# Mutating a minibinder against EthD

Target, the ethyl tert-butyl ether degradation protein EthD from unclassified Chloroflexota: MTNEPVINVVATQCKPEDEEKFNKWYNEVHIPMIMKFKGVSEVTRYKLPKDSEEYPKYLAIYTFDNADAFKAFGTCPEMAAVQAEMKETWKDGMFTIKWRVQYETIQNWKR

Starting binder, 94 residues: SRIEELFAEYKEVVAEAAVAYEEFAAELREAKAAGDKEELEEAMEEADEVFKELGSELFDIYMEMQALSPKASLKLDDLNHEHVKMYAELEELQ

A model of the two together, with the target as the first chain:
Amino acid sequence: MTNEPVINVVATQCKPEDEEKFNKWYNEVHIPMIMKFKGVSEVTRYKLPKDSEEYPKYLAIYTFDNADAFKAFGTCPEMAAVQAEMKETWKDGMFTIKWRVQYETIQNWKR
Amino acid sequence: SRIEELFAEYKEVVAEAAVAYEEFAAELREAKAAGDKEELEEAMEEADEVFKELGSELFDIYMEMQALSPKASLKLDDLNHEHVKMYAELEELQ
């Protein structure tokens, strides 16, 4: 495993009538709970500017310190709390994870 | 198919975690009731080692399944929740 950052990219979709509730929950509850895990250094959410039949509307990119941090996230107490909260809040369903994938850093450029 | 094999392997590891959970939970409850802080710490250290090894096995299976089919790997999420929940419950017992 490398010592470079790893990103977890999560693409989601929900019904249009649920978008306000979904985004509020994601921003105010879900991500703050995930950020309690010290191995996550940054989270950014994005949306498509126009709806698409092919591409999911919402994207979340989680930056983990390295591959070991991402692996540890899978078994940490913060993950347990996140999963429990999510299952209770959305027990009737409201969104779909369309895909989830990790990428390793090749190189980073910043101004 | 390889995806079906990986799913079955994942379930087996979670079943191993459930057995370990029952044993460690009993040990932790006994130590706590007895007020034996040294036994409580020792039992939790052992539980940490076992659950991290099981988590490592689950992680490897997940990554192999995801490489074959990212969509199929999402189906492991409920089983992963069972494992993580058991481990978190042990930590609450100490």

The site spans a helical stretch of the target, from Phe70 to Lys87, and a strand, from Ile97 to Gln102. The binder faces it with helices 2 and 3. All structures and binding changes here are computed predictions, not measurements.

Each mutant is built on, and compared with, the best design so far: the working design. Residues belong to the binder unless marked as the target's.

## 1. Leu74 to Lys, Ala88 to Ile

In helix 3, Leu74 packs against target Ile97 and Arg100, while Ala88 grazes target Ala80. Is this mutant a stronger or weaker binder?

Result: Much weaker, as predicted, with no reliable pose. Lysine may be repelled by the arginine, but the two mutations cannot be separated here.

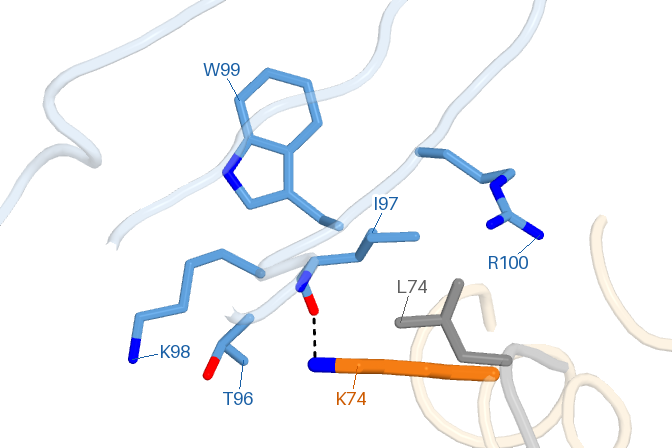
Leu74 to Lys near target Ile97 and Arg100, with the old side chain gray, the new one orange and target residues blue. Each close-up shows one of several predicted models, with close polar atoms joined by dashes; the text counts only contacts that most of the models share.

## 2. Leu74 to Gln, Asn80 to Tyr

Leu74 has the same partners, and Asn80 in helix 3 brushes target Gly74 and Gln83. What is the net effect on binding?

Result: A large predicted loss, with placement uncertain. Losing leucine's nonpolar surface is a plausible cause, though tyrosine may contribute.

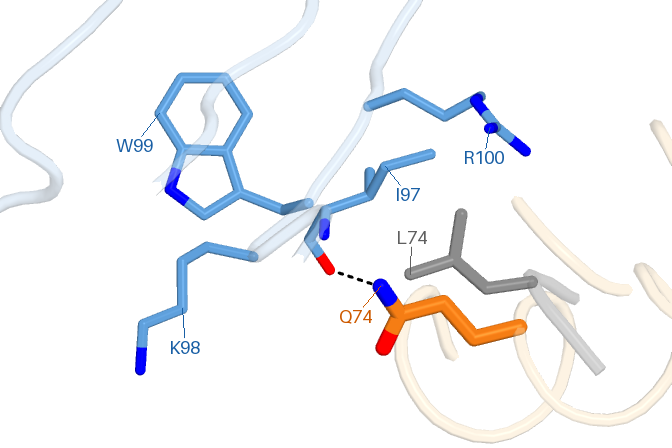
Leu74 to Gln near target Ile97 and Arg100.

## 3. Ser69 to Asp

Ser69, in the loop between helices 2 and 3, has no steady target contact. Would this mutation impair recognition?

Result: No, predicted recognition improves, and Asp69 joins the working design. It makes no steady contact either, so contacts do not explain the gain.

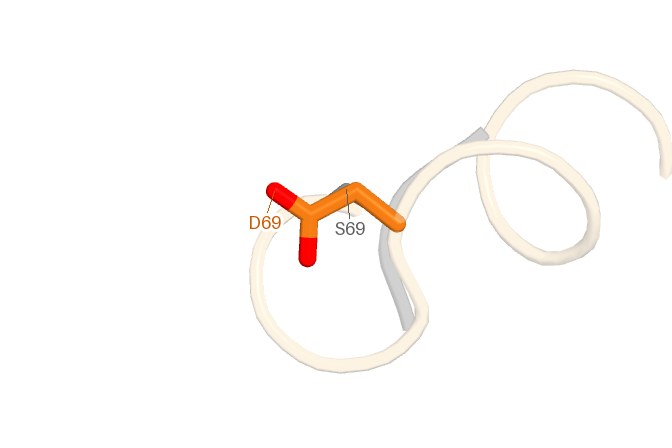
Ser69 to Asp, with no target residue close enough to draw.

## 4. Leu74 to Asn

Now the residue against target Ile97 and Arg100 changes alone. Does binding strengthen or weaken?

Result: It is predicted to weaken sharply, leaving no convincing pose. All three polar replacements fare badly, suggesting that isoleucine and the arginine's hydrocarbon stem need a nonpolar partner.

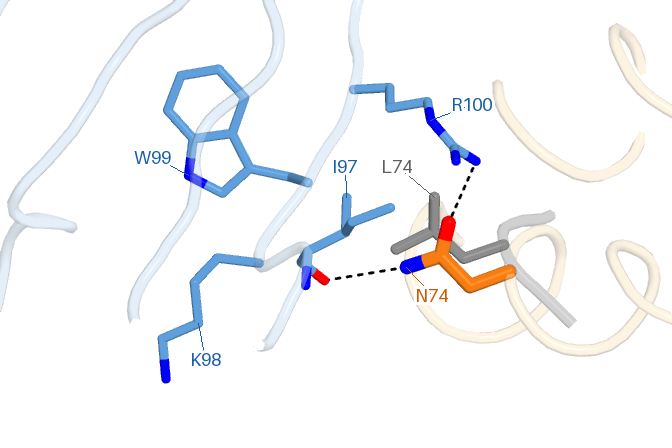
Leu74 to Asn near target Ile97 and Arg100.

## 5. Gln66 to Asn

Gln66 in helix 2 hydrogen-bonds to target Gln102. What is the net effect of shortening it?

Result: A predicted loss in binding. Asn66 keeps the bond and Tyr62 adds another to the same residue, so the contacts leave the decline unexplained.

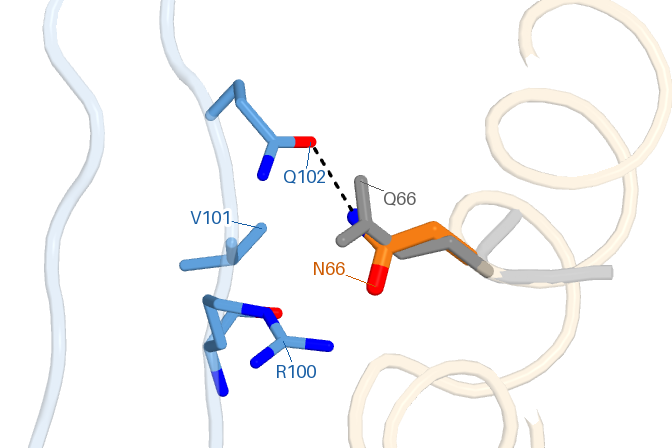
Gln66 to Asn near target Arg100, Val101 and Gln102.

## 6. His81 to Phe

His81 in helix 3 hydrogen-bonds to target Gln83 and lies against both it and target Lys87. True or false: this mutation impairs recognition.

Result: False; predicted recognition improves, and Phe81 is kept. The ring covers target Ala80, Gln83, Ala84 and Lys87. Val84 also gains target Cys76, while Tyr87 and Ala88 reach target Pro77. Broader nonpolar packing apparently outweighs the lost hydrogen bond.

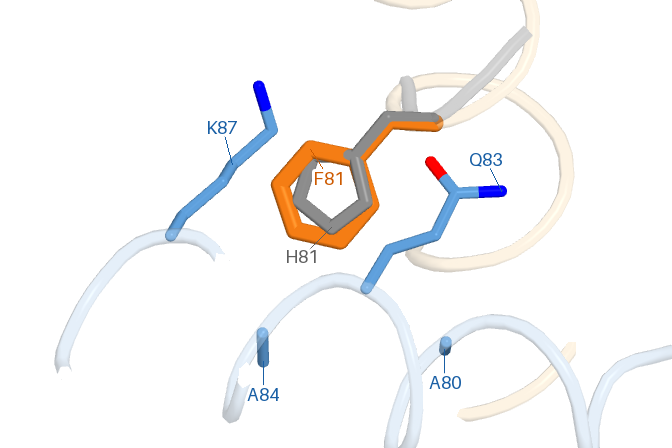
His81 to Phe near target Ala80, Gln83, Ala84 and Lys87.

## 7. Glu91 to Val

Glu91, late in helix 3, rests on target Pro77. Is the mutant a stronger or weaker binder?

Result: Far weaker in the prediction, with no dependable pose. Short, branched valine may lack the reach, and it favors helices less than glutamate.

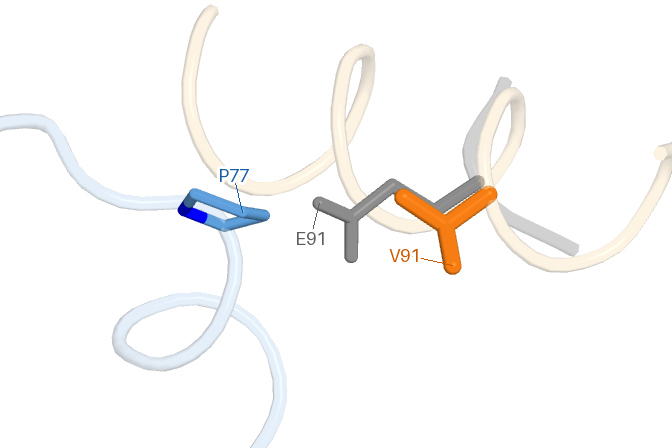
Glu91 to Val near target Pro77, with the mutant laid onto the earlier design's pose.

## 8. Val84 to Pro

Val84 in helix 3 nestles against target Thr75, Cys76, Met79 and Ala80. What happens to binding overall?

Result: A large computed loss. Pro84 retains only target Ala80. Asp78 loses its salt bridge to target Lys87, Asn80 its hydrogen bond to the target Gly74 backbone, and Phe81 its contact with target Ala84. Proline lacks a backbone NH and probably distorts the helix.

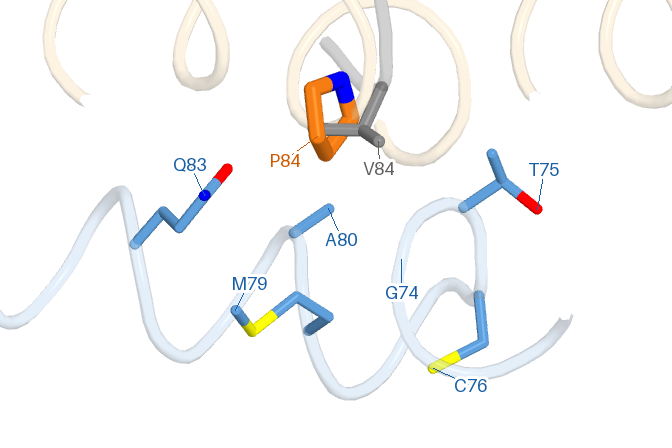
Val84 to Pro near target Thr75, Cys76, Met79 and Ala80.

## 9. Asp60 to His, Asp77 to Glu

Asp60 in helix 2 forms a salt bridge with target Lys71, as Asp77 in helix 3 does with target Arg100. Would these mutations impair recognition?

Result: Yes, severely, according to the prediction, and no clear pose emerges. One removes a negative charge and the other extends its reach; either could upset a bridge.

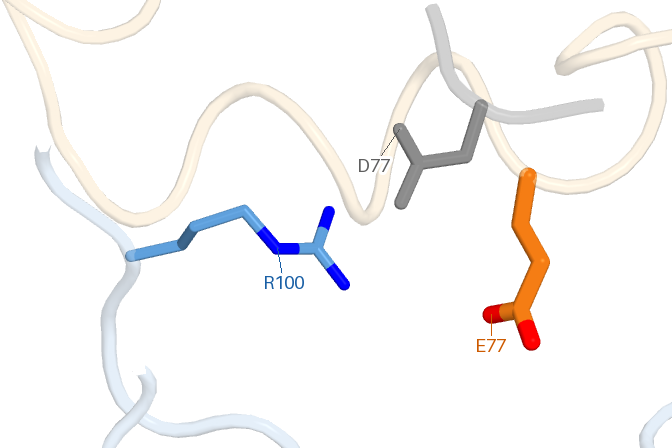
Asp77 to Glu near target Arg100.

## 10. Phe59 to Leu, Tyr87 to Phe

Phe59 in helix 2 lies against target Phe70 and Lys71, and Tyr87 in helix 3 against target Pro77. Does the mutant bind more strongly or more weakly?

Result: Much more weakly, by prediction, without a trustworthy pose. The missing ring at 59, the missing hydroxyl at 87, or both may be responsible.

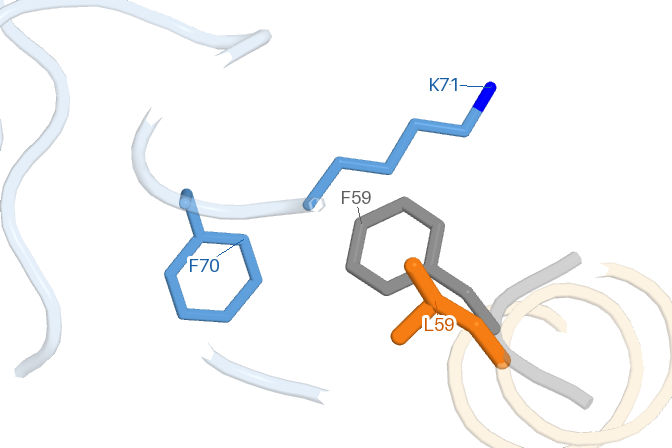
Phe59 to Leu near target Phe70 and Lys71.

## 11. Ala88 to Pro

Ala88 now sits against target Pro77. What is the net effect on binding?

Result: A large predicted loss, with the pose unresolved. As at 84, proline likely disrupts helix 3.

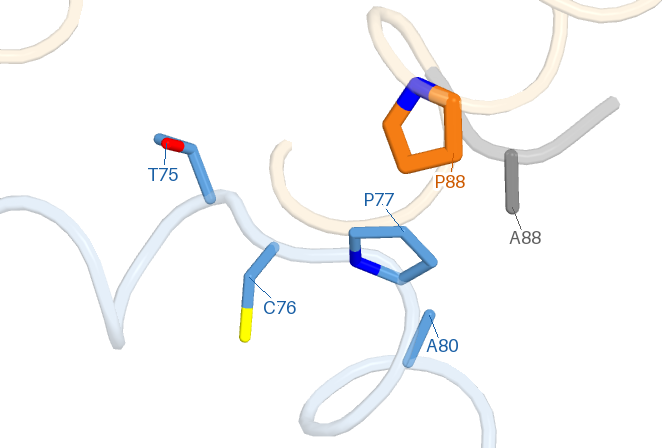
Ala88 to Pro near target Pro77 and Ala80.

## 12. Asp60 to Ser

Asp60 pairs with target Lys71. True or false: this mutation impairs recognition.

Result: True; predicted recognition falls steeply. Ser60 makes no steady contact, and Phe81, Val84 and Tyr87 lose target Ala80, Cys76 and Pro77, respectively. The salt bridge seems to help position the whole binder.

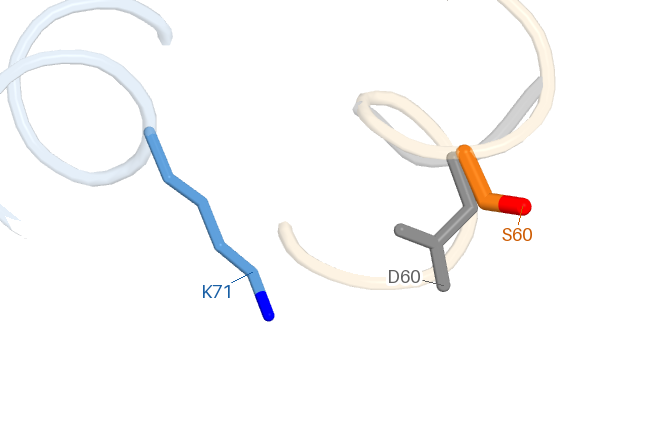
Asp60 to Ser near target Lys71.

## 13. Phe59 to His, Pro70 to Asn

Phe59 touches target Phe70 and Lys71, while the binder's Pro70, at the start of helix 3, has no steady partner. Is this a stronger or weaker binder?

Result: A stronger one in the prediction, and both mutations are kept. His59 preserves the ring contacts. Asn70 meets target Trp99 and hydrogen-bonds to the target Arg100 backbone. This added hold on the strand may explain the gain, but neither mutation is tested alone.

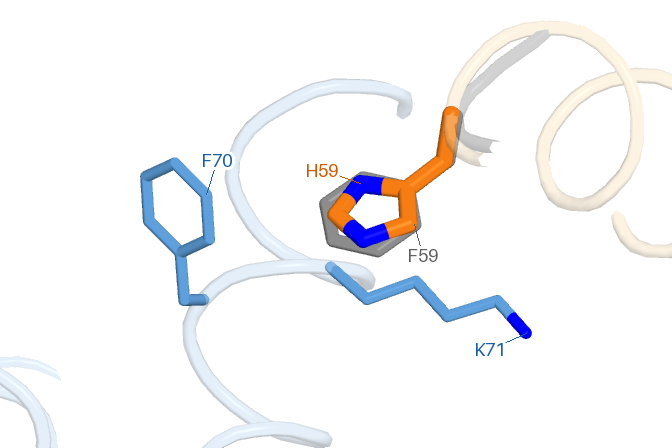
Phe59 to His near target Phe70 and Lys71.

## 14. Val84 to Ala

Val84 contacts target Thr75, Cys76, Met79 and Ala80. What is the net effect of trimming it?

Result: Essentially no predicted change, so Val84 stays. Ala84 touches only target Met79 and Ala80. Unlike proline, alanine suits a helix, which may offset the reduced packing.

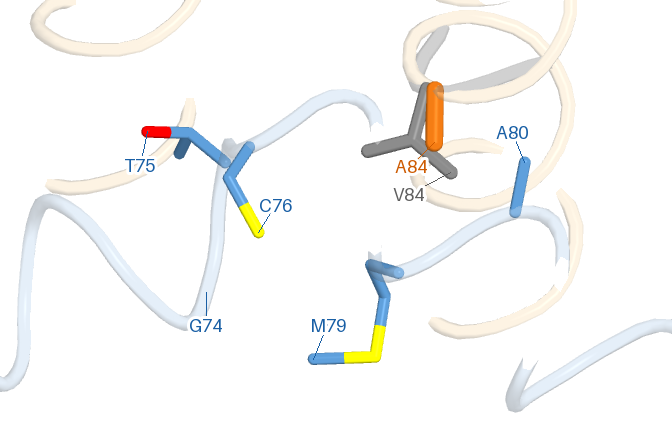
Val84 to Ala near target Thr75, Cys76, Met79 and Ala80.

## 15. Met63 to Gln, Asn80 to Tyr

Met63 in helix 2 skims target Phe70 and Gln102; Asn80 hydrogen-bonds to the target Gly74 backbone. Would these mutations impair recognition?

Result: Yes, predicted recognition suffers greatly. Gln63 bonds to target Gln102, while Tyr80 keeps the backbone bond and presses on target Gly74 and Met79. But Phe81 loses target Ala80, Val84 loses target Cys76, and Tyr87 shifts from target Pro77 to Thr75. Tyrosine's bulk may displace helix 3, though Gln63 could share responsibility.

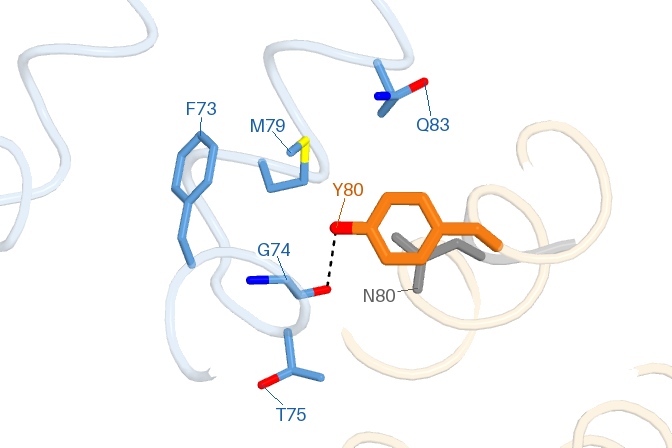
Asn80 to Tyr near target Gly74, Met79 and Gln83.

## 16. Ala88 to Ile

Ala88, against target Pro77, is enlarged on its own. Does binding strengthen or weaken?

Result: It is predicted to weaken. Ile88 still touches target Pro77, but Tyr87 and Glu91 no longer do, and Val84 loses target Cys76. The larger side chain probably props the surfaces apart.

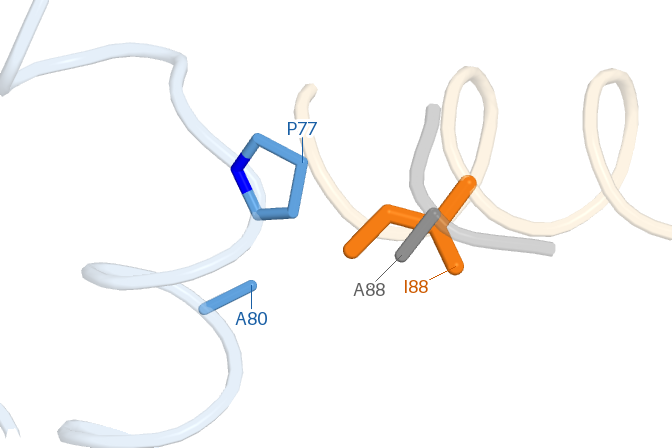
Ala88 to Ile near target Pro77 and Ala80.

## 17. His59 to Lys

His59 lies against target Phe70 and Lys71. What is the net effect on binding?

Result: A large predicted loss. Lys59 touches target Phe70 and bonds to its backbone, but leaves target Lys71, as does Ser56. Asn80 loses its backbone bond, and Phe81 slides from target Ala84 toward Gly74 and Met79. Repulsion between the lysines may shift the binder.

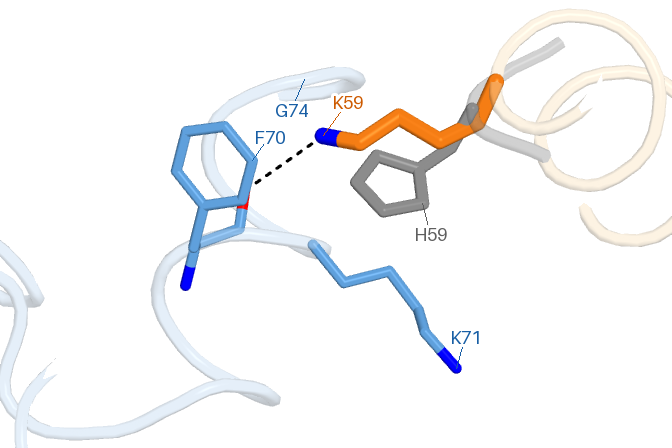
His59 to Lys near target Phe70, Lys71 and Gly74.

## What this target wants

The best design is mutant 13, carrying Phe59 to His, Ser69 to Asp, Pro70 to Asn and His81 to Phe. It has a confidently modelled interface and is predicted to bind far better than the start.

Final binder: SRIEELFAEYKEVVAEAAVAYEEFAAELREAKAAGDKEELEEAMEEADEVFKELGSELHDIYMEMQALDNKASLKLDDLNFEHVKMYAELEELQ

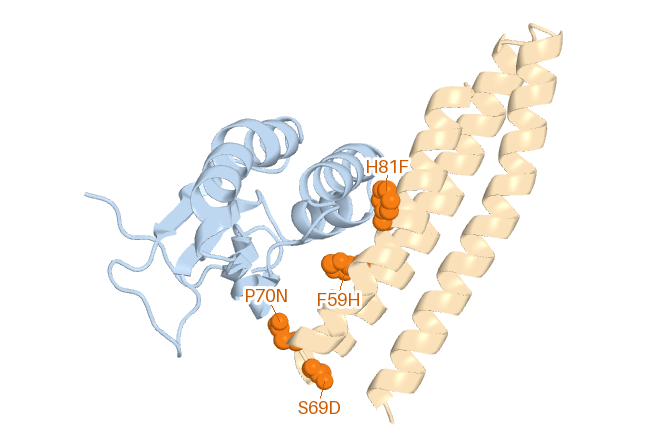
The final complex, with the target pale blue, the binder pale orange and mutated side chains as orange spheres.

The predictions favor nonpolar anchors in helix 3: Leu74 against the target strand and Phe81 against the target helix. Position 84 accepts valine or alanine, while 88 does best small, letting Tyr87 and Glu91 reach target Pro77.

Around these anchors, they favor keeping Asp60, Asp77 and Asp78, which pair with target Lys71, Arg100 and Lys87, respectively. They also favor glutamine's length at 66, Asp69 in the loop, and a ring at 59, with His59 and Asn70 supported only as a pair.

The predictions discourage polar residues at 74, lysine at 59, uncharged residues at 60, valine at 91, isoleucine at 88 and proline at 84 or 88. Tyrosine at 80 is also suspect, though it is only tested alongside other mutations.